Remodelling a nanobody against a DNA gyrase inhibitory protein

The surface covered by this nanobody lay on a DNA gyrase inhibitory protein from Gammaproteobacteria. It combined a largely hydrophobic helical face, a neighboring strand with backbone available for hydrogen bonding, and several charged side chains. The structures and binding outcomes described here were all computed from models of the interface, not measured.

Target sequence: MNYEIKQEEKRTVAGFHLVGPWEQTVKKGFEQLMMWVDSKNIVPKEWVAVYYDNPDETPAEKLRCDTVVTVPGYFTLPENSEGVILTEITGGQYAVAGSSCSR

Starting nanobody: QVQLQESGGGLVQAGGSLRLSCAASGRTYLIIYMGWFRQAPGKEREFVAAINWFSGSTNYADSVKGRFTISRDNAKNTVYLQMNSLKPEDTAVYYCAAEGGIVLGGRLVYWGQGTQVTVSS

Co-folded model of the target and the binder:
């Protein structure tokens, strides 16, 4: 077993929600995010992907993810932030589904 | 699922150099950051260096700044740690690590098996 689950701290994030095969959408999402943060002079502290589905149980075209950066809790979206989501990551601990290895 | 395989460790004299490699395989789209940690006998594992998989931004522990360089080969899904001006204090097992995204309430961290680096005085 060569992975572990790390507790996530609660924090505010901004970025893009994407649907489709993660092999394509994660890269596209971070590319969009880089363009947006540069255009708005945002200096990101942390870059995050959030995965909402089990890829072993969900068809690739329906997989959901977010590509986001952490922002201060007081952050509001600048003008011309079309399609940008502003949301919160909440902490928790969860084992990764789909692995036959324990620990 | 992501598997990490380190290579490049060994025995080297103080002042020498080594280059560590870490090849990632499996669902490599899950990787956001890759980096290196090390653990010397009787000590806690400590951060060495990391690189953001997408932006290319790097971060280093103070103890290795100016001597170690982390880099990435996008075509090979591999990160490298170039270690120059090695000191006996750098002796440790070096672990490749990959930080993935957040899944259902948690963040995944993947570890390699480690590669021994021994710096003789």
């Amino acid at each position: 077993m060569n992975y572990e689950i790390k507790q996530e701290e609660k924090r505010t994030v901004a970025g893009f929600h994407l649907v489709g095969p993660w092999e394509q959408t994660v890269k596209k999402g971070f590319e969009q995010l880089m363009m947006w943060v540069d255009s708005k002079n945002i200096v990101p502290k942390e870059w995050v992907a959030v995965y909402y589905d089990n890829p072993d149980e969900t068809p690739a075209e329906k997989l959901r993810c977010d590509t986001v950066v952490t922002v201060p809790g007081y952050f509001t979206l600048p003008e011309n932030s079309e399609g940008v989501i502003l949301t919160e990551i909440t902490g928790g601990q969860y084992a990764v589904a789909g692995s036959s290895c324990s620990r | 699922q992501v598997q990490l395989q380190e290579s490049g460790g060994g025995l080297v004299q103080a002042g020498g150099s080594l280059r560590l490699s870490c090849a990632a395989s499996g669902r490599t789209y899950l990787i956001i950051y890759m980096g290196w940690f090390r653990q010397a006998p009787g000590k806690e594992r400590e951060f060495v260096a990391a690189i953001n998989w997408f932006s290319g931004s790097t971060n280093y522990a103070d103890s290795v700044k100016g001597r170690f360089t982390i880099s990435r080969d996008n075509a090979k899904n591999t990160v490298y740690l170039q270690m120059n001006s090695l000191k006996p204090e750098d002796t440790a097992v070096y672990y490749c690590a990959a930080e993935g995204g957040i899944v259902l309430g948690g963040r995944l961290v993947y570890w390699g098996q480690g590669t021994q680096v021994t710096v003789s005085s």

Numbering runs sequentially along each chain, without an antibody scheme. Initially, CDR1 and CDR2 covered the target's W22, E23, V26, K27 and F30, while CDR3 paired with its strand at A49 and Y51 and continued along its N-terminal segment. Each step mutated the parent, meaning the best nanobody so far.

Step 1 was R27N+G101I+L104Y. R27, in CDR1, formed a salt bridge with the target's D56; in CDR3, G101 grazed the target's A49 and Y51, and L104 rested on its Y94. The variant was expected to be a weaker binder. It had no reliable placement, leaving lost charge and added bulk as possible causes.

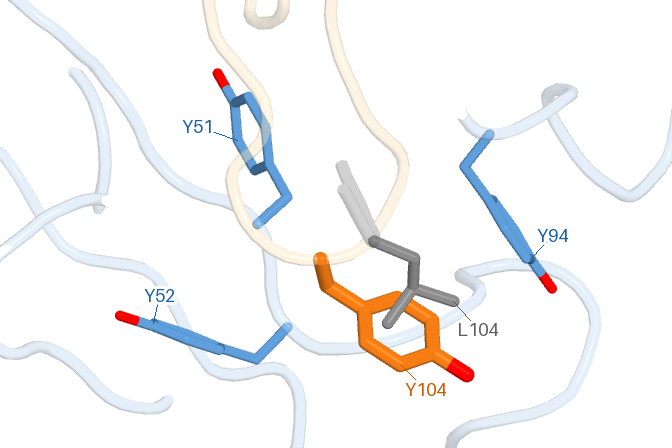
L104Y (old side chain gray, new orange), overlaid on the parent's pose near target Y51, Y52 and Y94 (blue). Throughout, dashed lines are the polar contacts of just the one model drawn; the discussion ignores those that don't recur across predictions.

Step 2, R27N+S55N+G101H, changed the same arginine and glycine, plus S55 in CDR2, which brushed the target's M34. The calculation disfavored it. No dependable binding mode emerged, though histidine may have crowded a spot where glycine lay against the target's strand.

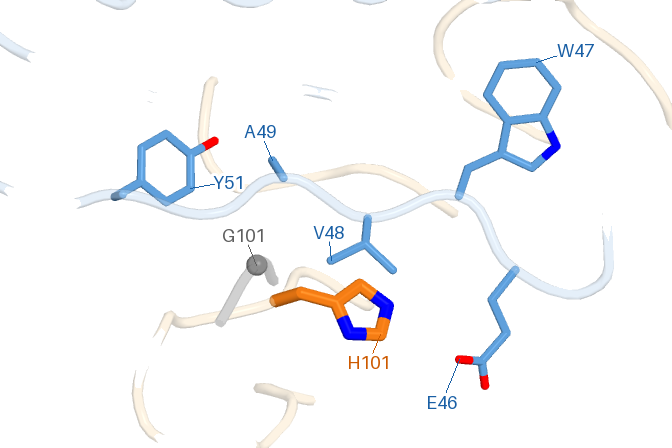
G101H beside target residues E46 to A49 and Y51.

Step 3 introduced Y33N+I102L+G105A. Y33 hydrogen-bonded to the target's W47 backbone, and G105 to its G92 backbone. I102 touched the target's E8, V48 and I89 and paired with A49 and Y51. The combination was predicted to be harmful. Its geometry was uncertain, but leucine favors strand structure less than isoleucine, which may have mattered.

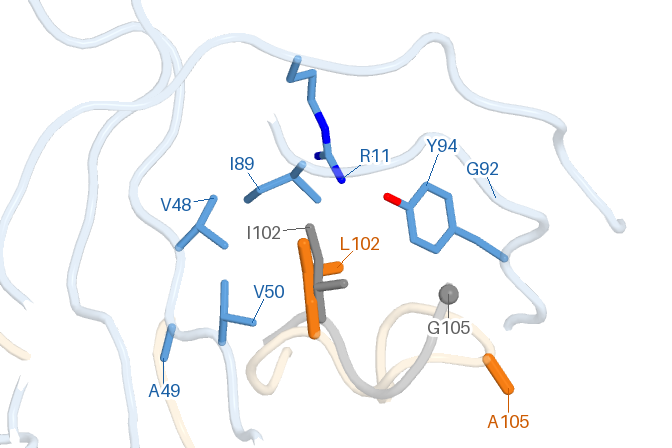
I102L and G105A among target V48, V50, I89 and G92.

In step 4, Y29M+L30F+R107P, Y29 had leaned on the target's W22 and E23, and L30 on its Y51. R107 had bonded to the target's K6 backbone and formed salt bridges with E8 and E46, close to the like-charged R11. A weaker binder was expected. The complex could not be modelled reliably; proline, lacking both charge and a backbone NH, was one suspect.

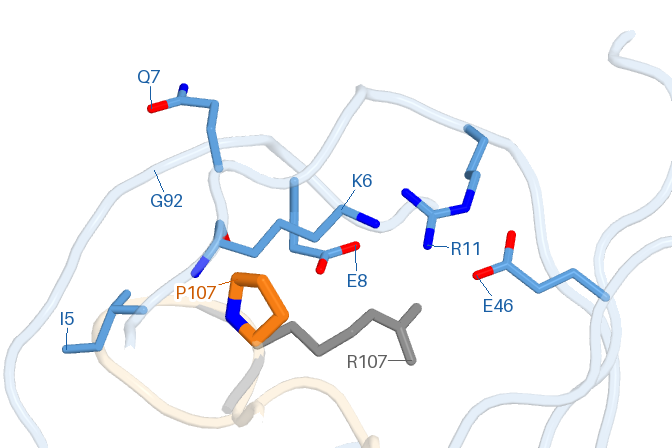
R107P, overlaid on the parent's pose near target K6, E8, R11 and E46.

Step 5, Y29L+G105P+Y110W, replaced the tyrosine on the target's W22 and E23, the glycine bonded to its G92, and a CDR3 tyrosine touching its Y3. It was predicted to be damaging. With no settled pose, a loop stiffened by proline remained only one possible explanation.

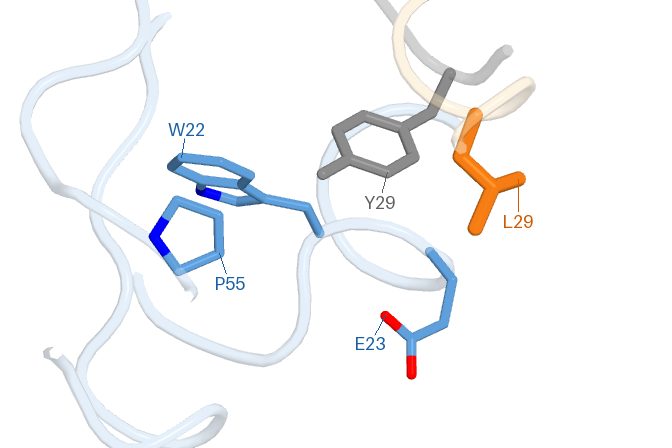
Y29L near target W22, E23 and P55.

Step 6 combined Y29F+Y33V+R107D, at residues that met the target's W22, its W47 backbone and its E8 and E46, respectively. The calculation disfavored the set. Its placement was unresolved, but aspartate could have been repelled by the glutamates that attracted arginine.

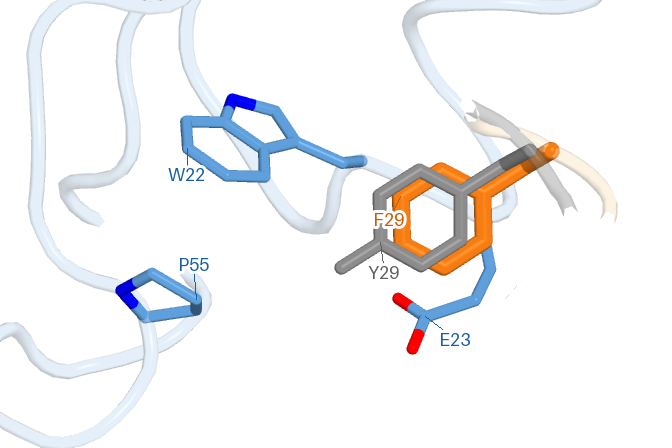
Y29F near target W22, E23 and P55.

Step 7 was I32Y+E99Q+G101Y. I32, in CDR1, nestled against the target's F30, W47 and A49; E99, in CDR3, skimmed its K6; G101 lay by its strand. These mutations were predicted to be harmful. No convincing complex formed in the model, perhaps because the tyrosines needed more room than was available.

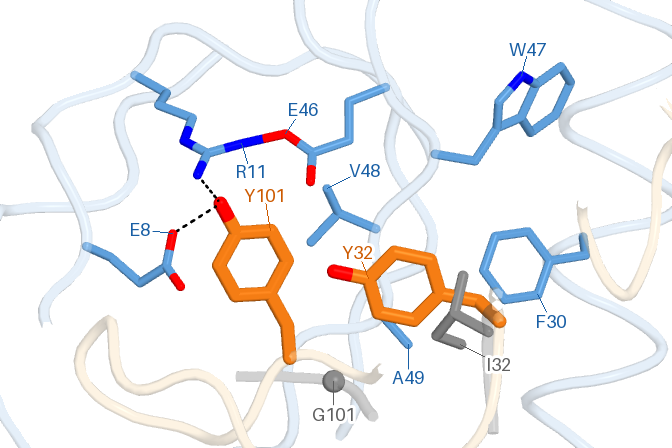
G101Y and I32Y around target F30, W47, V48 and A49.

Step 8, R27N+G105A+R107L, altered the arginines paired with the target's D56, E8 and E46, and the glycine at its G92. The result was expected to bind more weakly. The pose was doubtful, so lost attraction to those acids was only a tentative reason.

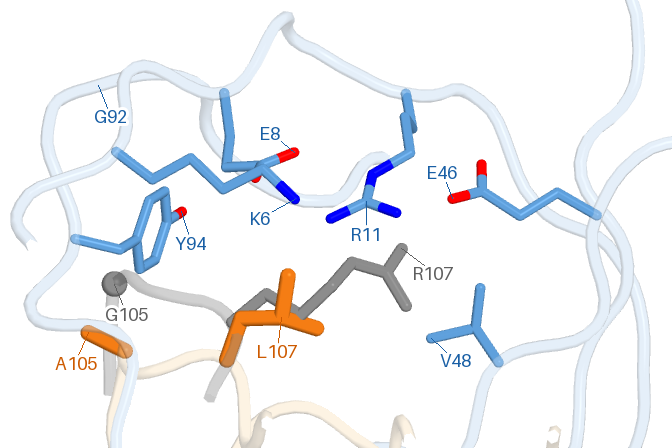
R107L and G105A near target E8, R11, E46 and G92.

With R27W+L30E+I102L, step 9 changed the partners of the target's D56, Y51 and V48. The calculation disfavored this variant, and gave it no trustworthy orientation. Trading a salt bridge for a bulky ring while placing an acid against an aromatic face may have been costly.

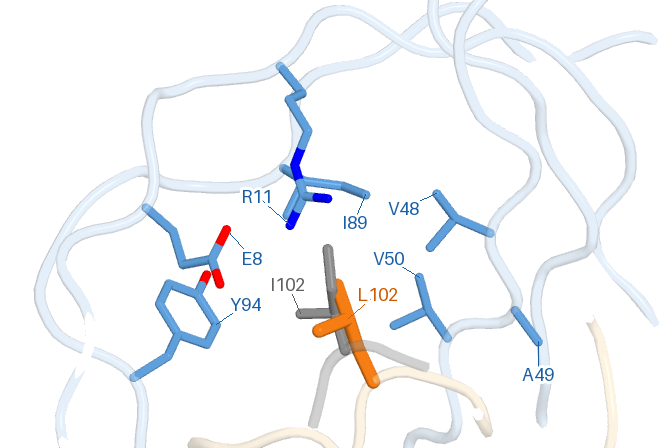
I102L among target V48, A49, V50 and I89.

Step 10 made R27V+Y29S+E99I, where the old residues met the target's D56, its W22 and E23 and, faintly, its K6. This was predicted to be damaging. New contacts could not be assigned, although the shorter CDR1 side chains would plausibly cover less of the target.

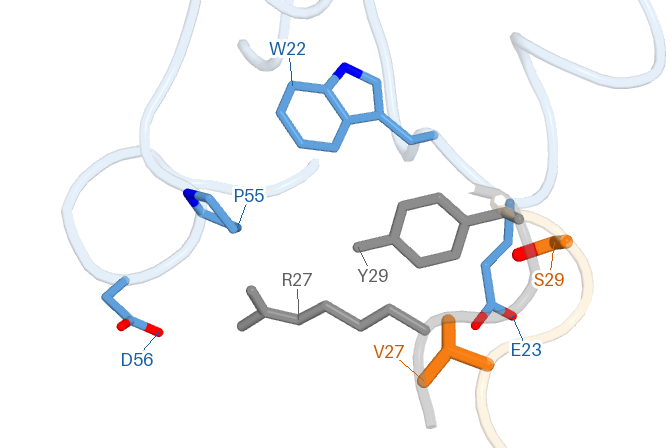
Y29S and R27V near target W22, E23, P55 and D56.

Step 11, L104P+R107N+V109A, lay entirely in CDR3. L104 rested on the target's Y94, R107 sat among its E8, E46 and R11, and V109 ran along its E4 and K6. The modelled interface improved, and this variant became the parent. The nanobody shifted: N107 bonded to the target's Q93 backbone and touched Y94, P104 grazed Y51, and A109 had no consistent partner. Contacts with the target's Y3 disappeared, suggesting that CDR3 did not need the N-terminal segment, though no single mutation could be credited.

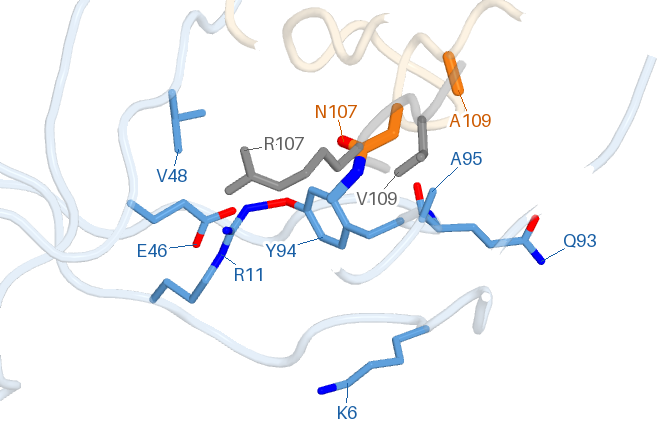
R107N and V109A near target K6, R11, Q93 and Y94.

Step 12 applied S55V+E99Y+P104L. In this parent, S55 touched the target's W47, E99 lay near its like-charged E46, and P104 brushed its Y51. The variant was expected to be a much stronger binder and was carried forward. In a shifted pose, V55 contacted both M34 and W47 of the target, Y99 had no steady partner, and L104 still only grazed Y51. The nanobody's G100 gained backbone pairing with target A49, and its Y29 reached V26 and Y51. Better hydrophobic coverage and relief of acid–acid repulsion probably contributed.

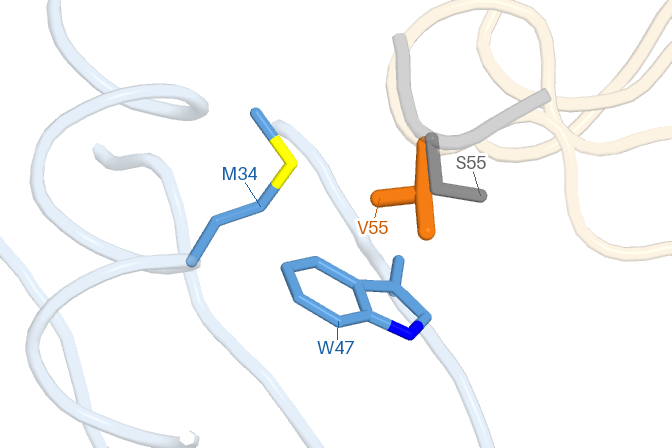
S55V beside target M34 and W47.

Step 13 was Y29F+L30F+N107R. Y29 now touched the target's W22, E23, V26 and Y51, L30 its Y51, and N107 its R11, G92 and Y94. The modelled interface deteriorated sharply. As the pose moved, the nanobody's F30 gained target W22, but F29 lost V26 and Y51, R107 returned to the E8, E46 and R11 cluster, and G100 stopped pairing with A49. Those lost contacts may have outweighed the gains.

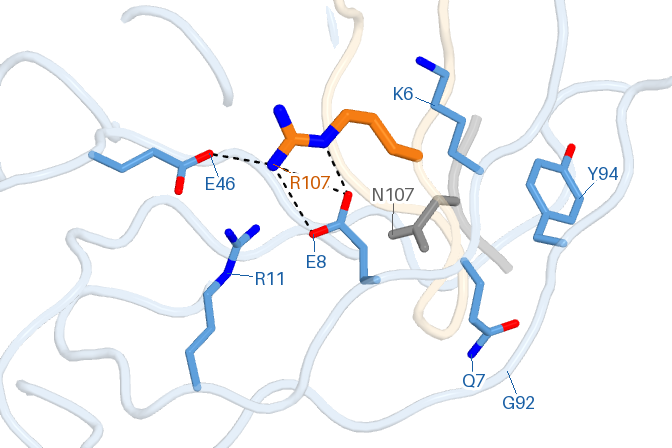
N107R near target E8, R11, E46, G92 and Y94.

Step 14, R27K+I32N+I102R, changed the residues against the target's P55 and D56, its F30, W47 and A49, and its V48, V50 and I89. It was predicted to be very damaging. No credible pose remained, plausibly because polar and charged groups replaced isoleucines on hydrophobic surfaces.

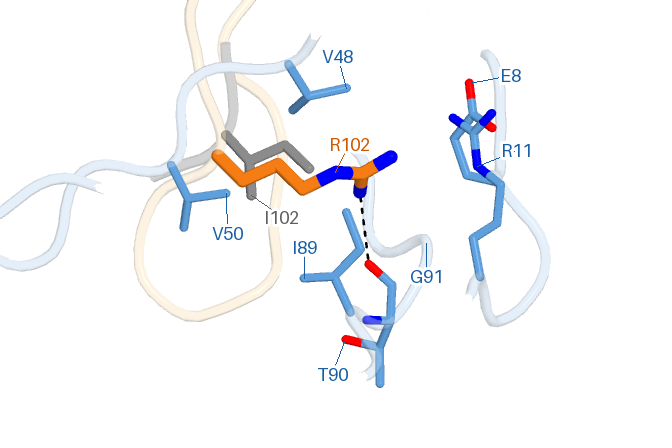
I102R among target R11, V48, V50 and I89.

In step 15, Y29V+G105Y+Y110N, Y29 had spanned the target's helix and Y51, G105 had skimmed its Q93, and Y110 had lacked a regular partner. The calculation strongly disfavored the variant. V29 kept the helix contacts and backbone hydrogen bond but no longer lay against target Y51. In the shifted complex, Y105 reached the target's D53 to P55, L104 paired with its Y51, and N107 left its Y94. These mixed changes did not clearly explain so large a drop.

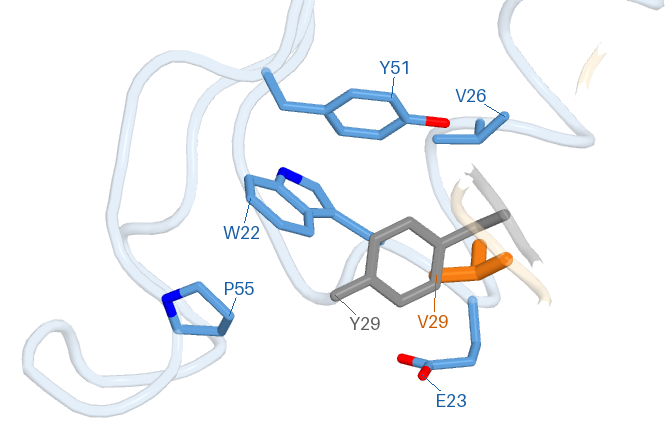
Y29V near target W22, E23, V26 and Y51.

Step 16 introduced F54L+G101A+A109K. F54, in CDR2, covered the target's V26, K27 and F30, G101 bordered its strand, and A109 now touched its Y94. A far weaker binder was expected. The arrangement was too uncertain to read, but leucine may have covered the helix less fully than an aromatic ring.

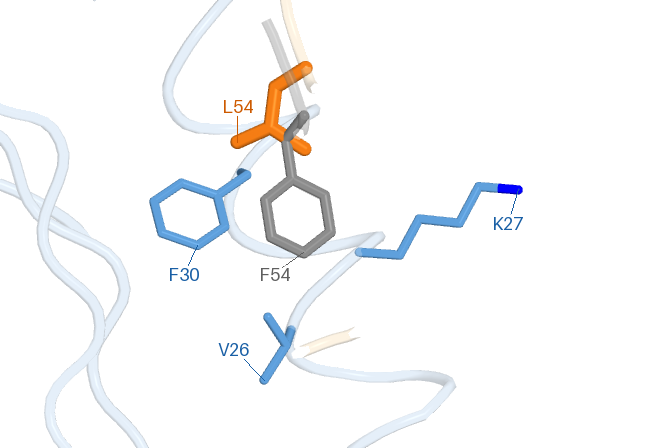
F54L against target V26, K27 and F30.

Step 17, L30D+V55S+N107R, replaced the leucine on the target's Y51, the valine on its M34 and W47, and the asparagine at its R11, G92 and Y94. It was predicted to be highly harmful. D30 and S55 kept only glancing contacts, the pose shifted, and R107 again faced the target's E8, E46 and R11. Salt bridges apparently could not compensate for lost hydrophobic contact.

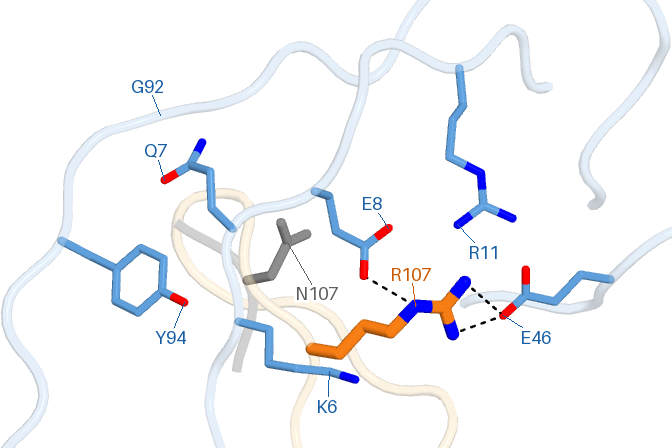
N107R near target E8, R11, E46 and Y94.

Step 18 made R27W+Y29L+I32L, at CDR1 residues touching the target's D56, W22 and F30, respectively. The calculation heavily disfavored it and yielded no secure placement. All the replacements were hydrophobic, suggesting that shape or charge mattered too.

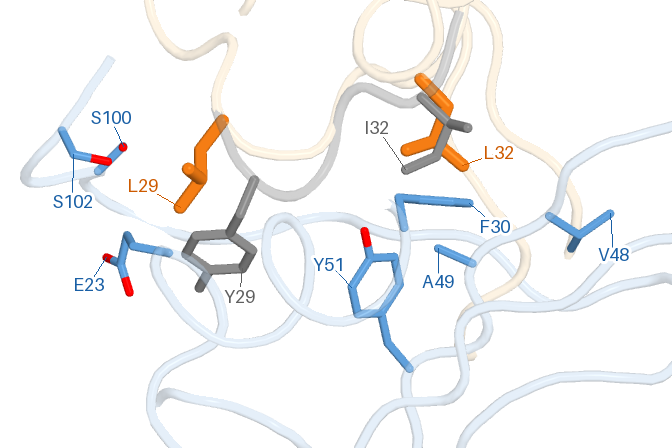
Y29L and I32L near target E23, F30, A49 and Y51.

Step 19 was L30F+V103I+N107R. L30 and V103, the latter in CDR3, both rested on the target's Y51, while N107 met its R11, G92 and Y94. The set was predicted to be advantageous and was kept. The nanobody's F30 bridged target W22 and Y51, and I103 stayed on Y51. With a shift in pose, L104 and L108 also engaged that target residue as Y29 eased off it, and R107 lay against G92 and Y94, away from the charged cluster. Fuller enclosure of Y51 was a likely benefit. Step 13 shared L30F and N107R, so their predicted value evidently depended on the accompanying mutation.

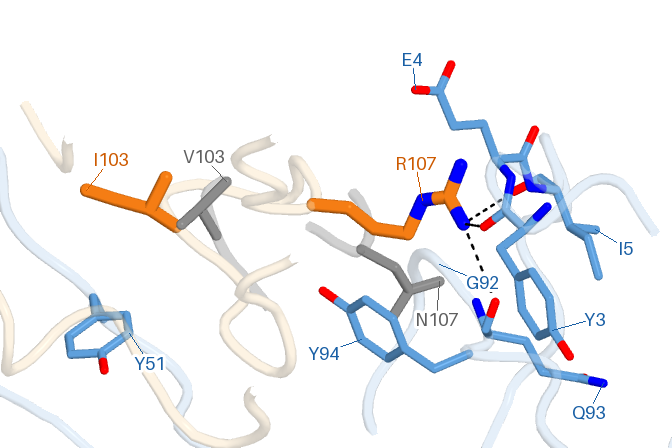
N107R and V103I with target Y51, G92, Q93 and Y94.

This variant was the best overall, with a confidently modelled interface, and was expected to be a much stronger binder than the start. Its net mutations were L30F+S55V+E99Y+V103I+V109A.

Final nanobody: QVQLQESGGGLVQAGGSLRLSCAASGRTYFIIYMGWFRQAPGKEREFVAAINWFVGSTNYADSVKGRFTISRDNAKNTVYLQMNSLKPEDTAVYYCAAYGGIILGGRLAYWGQGTQVTVSS

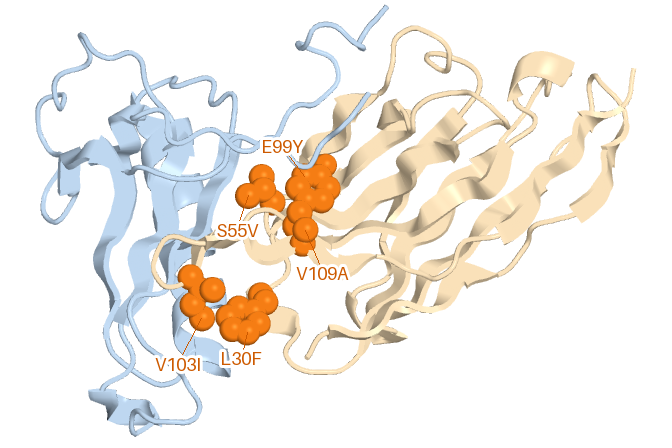
The final complex, with the target pale blue, the nanobody pale orange and side chains differing from the start as orange spheres.

Since mutations always came in groups, the lessons for single positions remain inferences. The predictions favored hydrophobic coverage of the target's helical face and W47, using nanobody aromatics at 29, 30 and 54, isoleucine at 32 and valine at 55. They favored backbone pairing with target A49 and Y51 through nanobody G100, I102 and L104, with F30, I103 and L108 surrounding Y51. At the edges, the preferred design kept R27 paired with target D56 and Y33 bonded to the W47 backbone, and set Y99 and R107 against target Y94.

The predictions argued against polar or charged groups at nanobody positions 30, 32 and 102 and, more tentatively, an acid at 99 near target E46. Every variant that replaced R27, Y29, I32, Y33, F54, G101, I102 or G105 was disfavored. What this target appeared to want was a close hydrophobic fit around a backbone-paired strand, more than salt bridges to its E8 and E46.